# Designing a minibinder for glutathione S-transferase

The target is glutathione S-transferase from an unclassified Hyphomicrobium.

Target sequence: MRLIGILRSPYVRRTAVSLNVMGIPFELDAVPVFDKPERVTPHNPLTRVPALVLDDGEALIDSSVILDYLDEIAGPEKRLVSERGAERRHVLKLTTVALGAVDKAVWSAYEYRFRPAEIVHKPWVRHNDAQVVAGFTYLDAIAAKLGENEWMAGTQRMSQADITTAVGFTFAQIVRPNLGLAEKAPNVARFAARCEALGPFKAAAIPS

Starting binder: MDLFEKLAKKMSLRELFDYIMAVVANEFADELKEAGMDEDEFFEFLKKNLSDEELKEFLRRLYEENREQFDRFYDFLYGM

Here is the predicted structure of the unmutated complex.
Amino acid sequence: MRLIGILRSPYVRRTAVSLNVMGIPFELDAVPVFDKPERVTPHNPLTRVPALVLDDGEALIDSSVILDYLDEIAGPEKRLVSERGAERRHVLKLTTVALGAVDKAVWSAYEYRFRPAEIVHKPWVRHNDAQVVAGFTYLDAIAAKLGENEWMAGTQRMSQADITTAVGFTFAQIVRPNLGLAEKAPNVARFAARCEALGPFKAAAIPS
Amino acid sequence: MDLFEKLAKKMSLRELFDYIMAVVANEFADELKEAGMDEDEFFEFLKKNLSDEELKEFLRRLYEENREQFDRFYDFLYGM
Repeated sequence: MRLIGILRSPYVRRTAVSLNVMGIPFELDAVPVFDKPERVTPHNPLTRVPALVLDDGEALIDSSVILDYLDEIAGPEKRLVSERGAERRHVLKLTTVALGAVDKAVWSAYEYRFRPAEIVHKPWVRHNDAQVVAGFTYLDAIAAKLGENEWMAGTQRMSQADITTAVGFTFAQIVRPNLGLAEKAPNVARFAARCEALGPFKAAAIPS
Repeated sequence: MDLFEKLAKKMSLRELFDYIMAVVANEFADELKEAGMDEDEFFEFLKKNLSDEELKEFLRRLYEENREQFDRFYDFLYGM
């Protein structure tokens, strides 16, 4: 399997960390999409990362579809989203909150990255930033109740809620430093630090 | 030439202010809230009370106090 994208993307990184946790071997094809879009377009008509190229040449997009497939092939003991019932719904809800907060951190960051400076629309940035803070403060109330070996969704093992929360929080701190997220979500900050110290996260660390 | 000087050559004082505040606004949040002032009003206040040279020096001090975080923010967004 070949994972296309760079680990600075939270969508690529949540996929890479998940592959590591499941013990699924892959090659990282570190394509900076904004610099080399022609390396991505053959696999994704939206020219977005990640794309996962299977051994038969099939390409899967986006990170959520890729991770749904990986759960299918990993099986019941290694899947990161619980198979059914209330536990599944809880894992998905927390993952959705974390991913939605990450999406809004991206929207605020891209306002600065891609807009000419004179037309950055700060009310839109503030709107998006408020949703970043709301998402991580919601998750913080859950993280506040966790012991050292407990997981966000109350699962027996690490779930997609844990990976996406930790990867998302690390990303959001880098691109939205003005929000003071570690102060506003101190329990998520501690939880993310615990995750980032684990082998699967270190093996997919954001490069310096 | 450090990153601040590179940006200061390319940007207006308004643009430079906006990029610095994208990193450091949280440090002013309580003060601006108590003054009843948003970031745009804060810029106009600074512009009204400082010369361009003084405003540039104020922004340089903010950059220097937050250099590691600002350089990381910029490199992450633009070094892709």

All structures and changes in binding described here come from computation, not measurement.

## Round 1

Q: What does Val23→Lys/Glu39→Pro do to the starting binder?

A: It comes out behind in the prediction and is dropped. Binder Val23 normally rests on target Pro177 and forms a backbone hydrogen bond with Asn178, while binder Glu39 only grazes target Lys122. The variant cannot be placed reliably on the target, so any explanation is tentative: lysine brings charge to a nonpolar contact, and proline may disrupt helix 3.

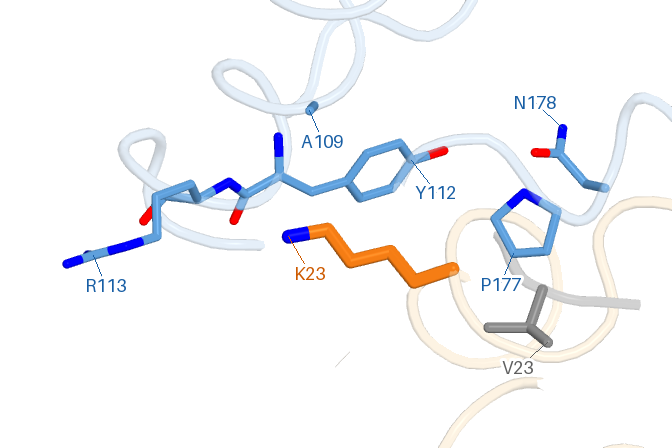
Val23→Lys, overlaid on the earlier pose near target Tyr112, Pro177 and Asn178, with the old side chain gray, the new one orange and target residues blue. These views use one predicted model apiece and draw its polar contacts as dashes; the text follows the consensus of the predictions, so the two can differ.

## Round 2

Q: How does Glu15→Trp/Phe76→Glu fare?

A: The pair is expected to reduce affinity, so the starting design stays. Binder Glu15 lies against target Ala117, and binder Phe76 sits among target Arg8, Phe171, Ile174, Val175 and Ile206. A carboxylate probably suits that largely hydrophobic patch poorly, but the variant's binding mode is uncertain, and the bulky tryptophan could also contribute.

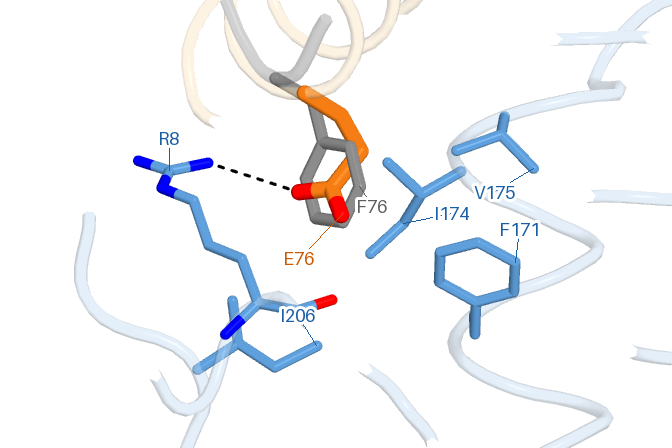
Phe76→Glu with target Arg8, Phe171, Ile174, Val175 and Ile206.

## Round 3

Q: What follows from Phe73→Trp in binder helix 4?

A: This mutation is computed to be highly favorable and is carried forward. Tryptophan keeps phenylalanine's packing against target Val175 and Pro177, reaches Tyr112, and hydrogen-bonds to the Val175 backbone. Its ring NH, which phenylalanine lacks, likely provides a polar anchor within a hydrophobic contact. Elsewhere, binder Asp40 gains a salt bridge to target Arg126, while binder Gln69 and Arg72 lose their packing.

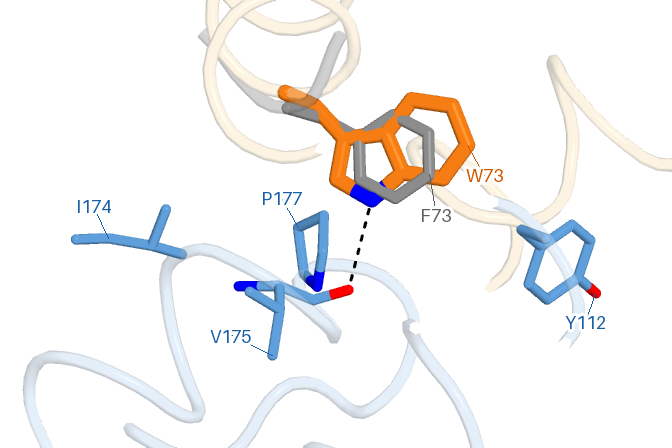
Phe73→Trp with target Tyr112, Val175 and Pro177.

## Round 4

Q: With Trp73 in place, what is the effect of Met11→Asn/Asn26→Glu?

A: The variant falls far behind in the prediction and is set aside. Binder Met11, in a loop, packs against target Ala117, which the shorter, polar asparagine hardly reaches. Binder position 26 trades a hydrogen bond to target Glu183 for a salt bridge to Lys184, and binder Tyr19 loses its hold on target Tyr112. The losses seem to outweigh the new charge pair, though neither mutation is tested alone.

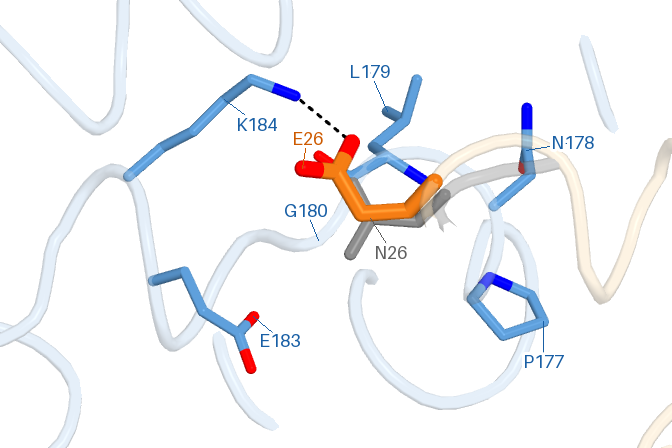
Asn26→Glu with target Asn178, Glu183 and Lys184.

## Round 5

Q: What about Glu15→Ser/Ala22→Val, both in binder helix 2?

A: Together they are expected to enhance affinity, and both are kept. Binder Ser15 hydrogen-bonds to the backbone of target Ala117 and removes a negative charge from beside Glu118. Binder Val22 retains alanine's contact with target Tyr112, adding packing on Pro177 and a backbone hydrogen bond with Asn178. Less repulsion, a snugger fit or both could explain the gain.

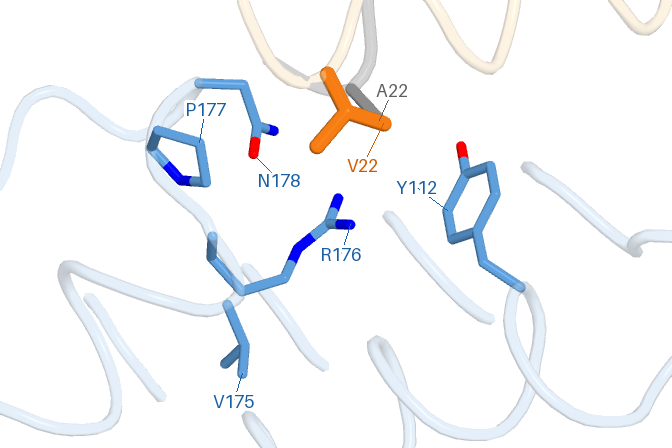
Ala22→Val with target Tyr112, Pro177 and Asn178.

## Round 6

Q: How does Tyr78→Phe, in helix 4, compare with the best design so far?

A: It comes out about level in the prediction and is not adopted. Without the hydroxyl, the binder's ring loses a hydrogen bond to the backbone of target Tyr112, but it packs against that residue and still meets Arg113. The bond therefore appears dispensable.

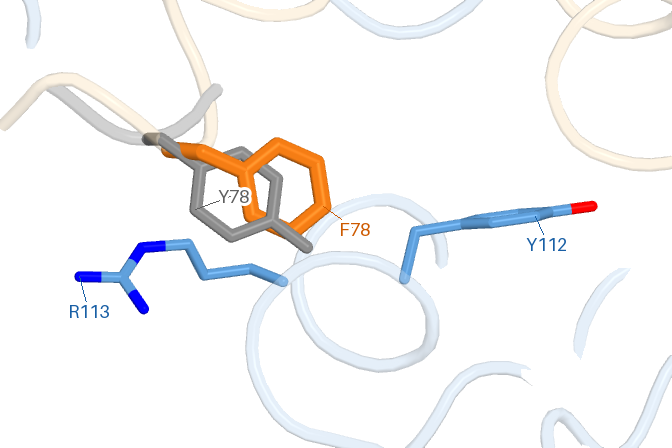
Tyr78→Phe with target Tyr112 and Arg113.

## Round 7

Q: What happens with Arg14→Lys in helix 2?

A: The swap is computed to be roughly neutral, so binder Arg14 remains. Either side chain puts a positive charge near target Lys122, which presumably leaves any repulsion as it was.

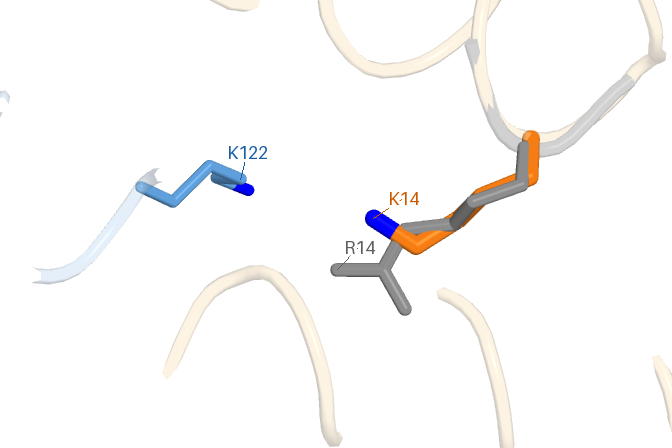
Arg14→Lys with target Lys122.

## Round 8

Q: Where does Ser15→Tyr/Met80→Thr leave the design?

A: It lands far behind in the prediction, and both mutations are discarded. Binder Tyr15 touches target Ala117 and Glu118 but lacks serine's hydrogen bond. At the binder's C-terminus, Met80 lies against target Tyr110 and Phe171, whereas threonine only brushes Ile6, Arg8 and Asp35. A long, flexible, nonpolar side chain plausibly fits those aromatic rings better, although either mutation could account for the drop.

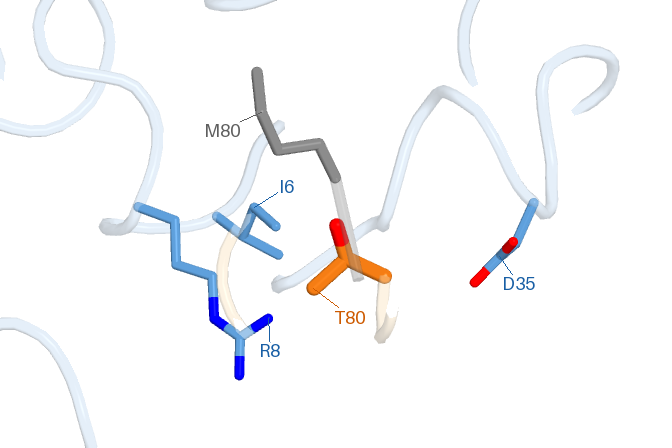
Met80→Thr, with the old binder overlaid on the new pose, near target Ile6, Arg8 and Asp35.

## Round 9

Q: What is the result of Lys10→Arg/Leu77→Ser?

A: The pair is computed to be unfavorable and is not kept. Binder position 10, in helix 1, has no lasting contact with the target in either form. Binder Leu77, in helix 4, nestles against target Ala109, Tyr112 and Arg113, while serine merely skims Arg113 and Val175. Lost hydrophobic packing is the likelier cause.

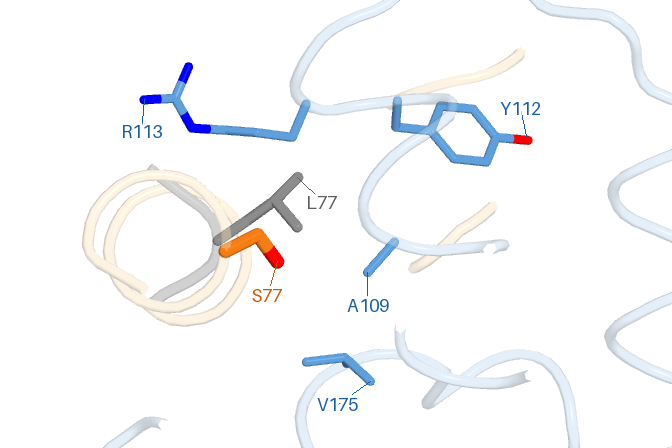
Leu77→Ser with target Ala109, Tyr112, Arg113 and Val175.

## Round 10

Q: How does the binder respond to Val22→Ala/Trp73→Phe?

A: Restoring these starting residues is expected to reduce affinity sharply, so Val22 and Trp73 stay. Binder Ala22 still touches target Tyr112 but gives up Pro177 and the backbone bond with Asn178. Binder Phe73 keeps its packing but cannot hydrogen-bond to target Val175. This agrees with rounds 3 and 5, without showing how the cost is divided.

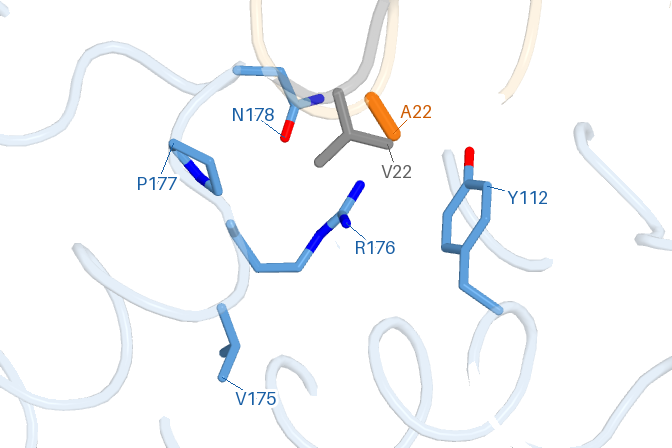
Val22→Ala with target Tyr112, Pro177 and Asn178.

## Round 11

Q: What does Ser12→Gly/Leu77→Val bring?

A: Predicted affinity is essentially unchanged, and the best design so far stands. The binder's loop residue 12 loses only a faint contact with target Glu118. Binder Val77 keeps target Ala109 and Arg113 and exchanges Tyr112 for Val175. Set beside serine in round 9, this suggests that nonpolar character matters more than exact shape at position 77.

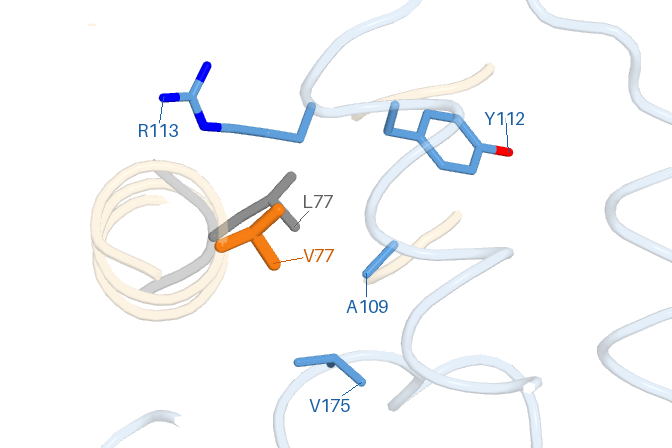
Leu77→Val with target Ala109, Tyr112, Arg113 and Val175.

## Round 12

Q: How does Asp40→Glu/Phe76→Gln turn out?

A: It is computed to be strongly unfavorable and is dropped. Despite keeping its charge, binder Glu40 in helix 3 loses aspartate's salt bridges to target Lys122 and Arg126. Binder Gln76 hydrogen-bonds to target Arg8 and still touches Ile174, but no longer covers Phe171, Val175 or Ile206. Both losses may matter: salt bridges depend on geometry, and an amide is a poor substitute for a broad nonpolar ring.

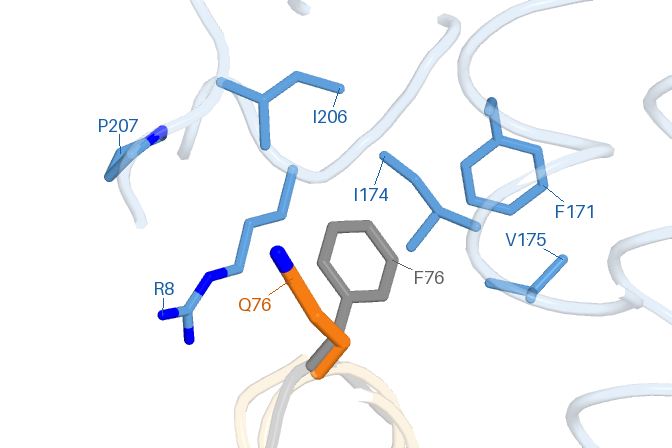
Phe76→Gln with target Arg8, Phe171, Ile174, Val175 and Ile206.

## Round 13

Q: What comes of Met21→Tyr/Tyr78→Ile?

A: The variant comes out ahead in the prediction and becomes the best design so far. In helix 2, binder Met21 scarcely meets target Asn178, and tyrosine finds no steady partner. Binder Ile78 stays against target Arg113 and bonds to it through its own backbone, while the old bond to Tyr112 disappears. Binder Met80 also gains target Ala109. The C-terminal end may sit better, but these modest shifts do not clearly explain the gain.

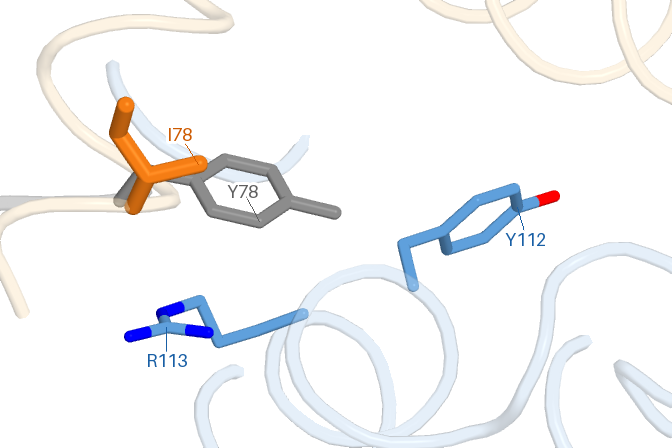
Tyr78→Ile with target Tyr112 and Arg113.

## Round 14

Q: What is the effect of Asp75→Pro in helix 4?

A: This mutation is expected to reduce affinity greatly, so Asp75 is retained. The backbone of binder Asp75 hydrogen-bonds to target Arg8, whereas proline only leans against it. Binder Phe76 also loses its backbone bond to Arg8, and binder Leu77 and Asp40 part from target Ala109 and Arg126, respectively. Proline is rigid and has no backbone NH, so it probably distorts the helix that presents several key side chains.

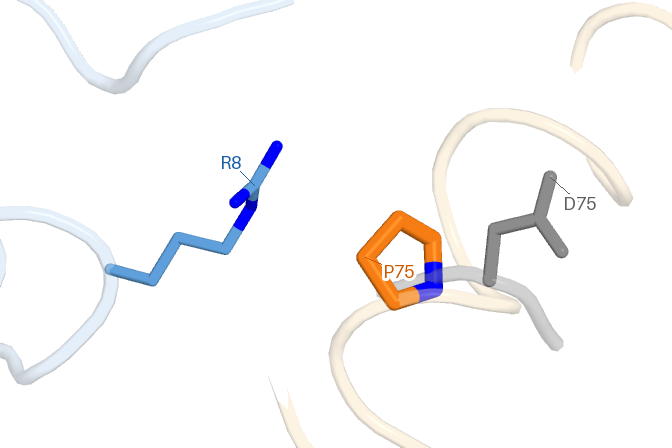
Asp75→Pro with target Arg8.

## Round 15

Q: How does Ser15→Glu/Val22→Ala compare with the best design so far?

A: It comes out far behind in the prediction and is not adopted. Binder Glu15 bonds to the backbone of target Glu118 but again brings like charges together. Binder Ala22 loses target Pro177 and Asn178, and binder Met11 slips off target Ala117. Undoing round 5 supports the value of that pair, still without separating its members.

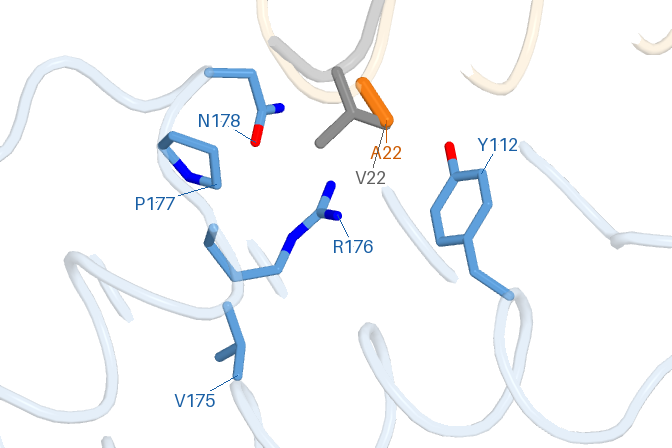
Val22→Ala with target Tyr112, Pro177 and Asn178.

## The final design

The best design overall comes from round 13. It carries Glu15→Ser/Met21→Tyr/Ala22→Val/Phe73→Trp/Tyr78→Ile and finishes far ahead of the start in the prediction, with a confidently modelled interface.

Final binder: MDLFEKLAKKMSLRSLFDYIYVVVANEFADELKEAGMDEDEFFEFLKKNLSDEELKEFLRRLYEENREQFDRWYDFLIGM

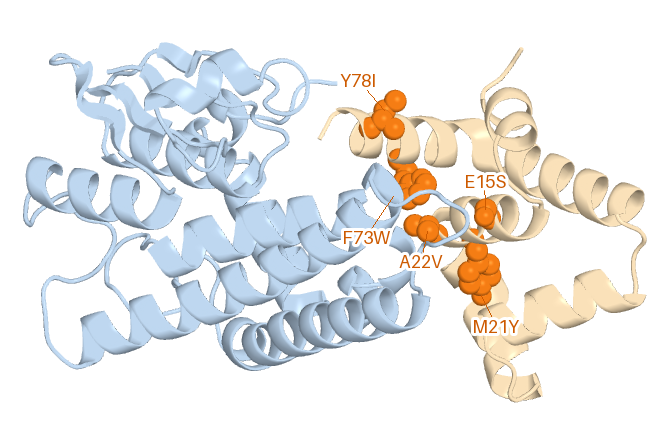
The final complex, with the target pale blue, the binder pale orange and side chains that differ from the start as orange spheres.

## What this target wants from a binder

The predictions favor a hydrophobic face on binder helix 4. The clearest evidence is for tryptophan at 73, which covers target Val175 and Pro177 while bonding to the backbone. Paired mutations point to phenylalanine at 76 for the patch around target Phe171, leucine or valine at 77 against target Ala109 and Arg113, and methionine just beyond the helix at 80. Position 78 accepts isoleucine and seems not to need a hydroxyl.

On helix 2, they favor a small, uncharged hydrogen-bonding residue at 15, beside target Ala117, together with valine at 22, between target Tyr112 and Pro177. In the final model, binder Met11 and Tyr19 add packing on Ala117, while binder Asp18, Glu39 and Asp40 pair with target Lys122, and Asp40 also with Arg126.

The predictions disfavor proline at binder position 75. Less directly, they argue against polar replacements at 11, 76, 77 and 80, acidic or bulky residues at 15, and a longer acid at 40. New salt bridges or hydrogen bonds do not rescue the variants that give up key hydrophobic packing.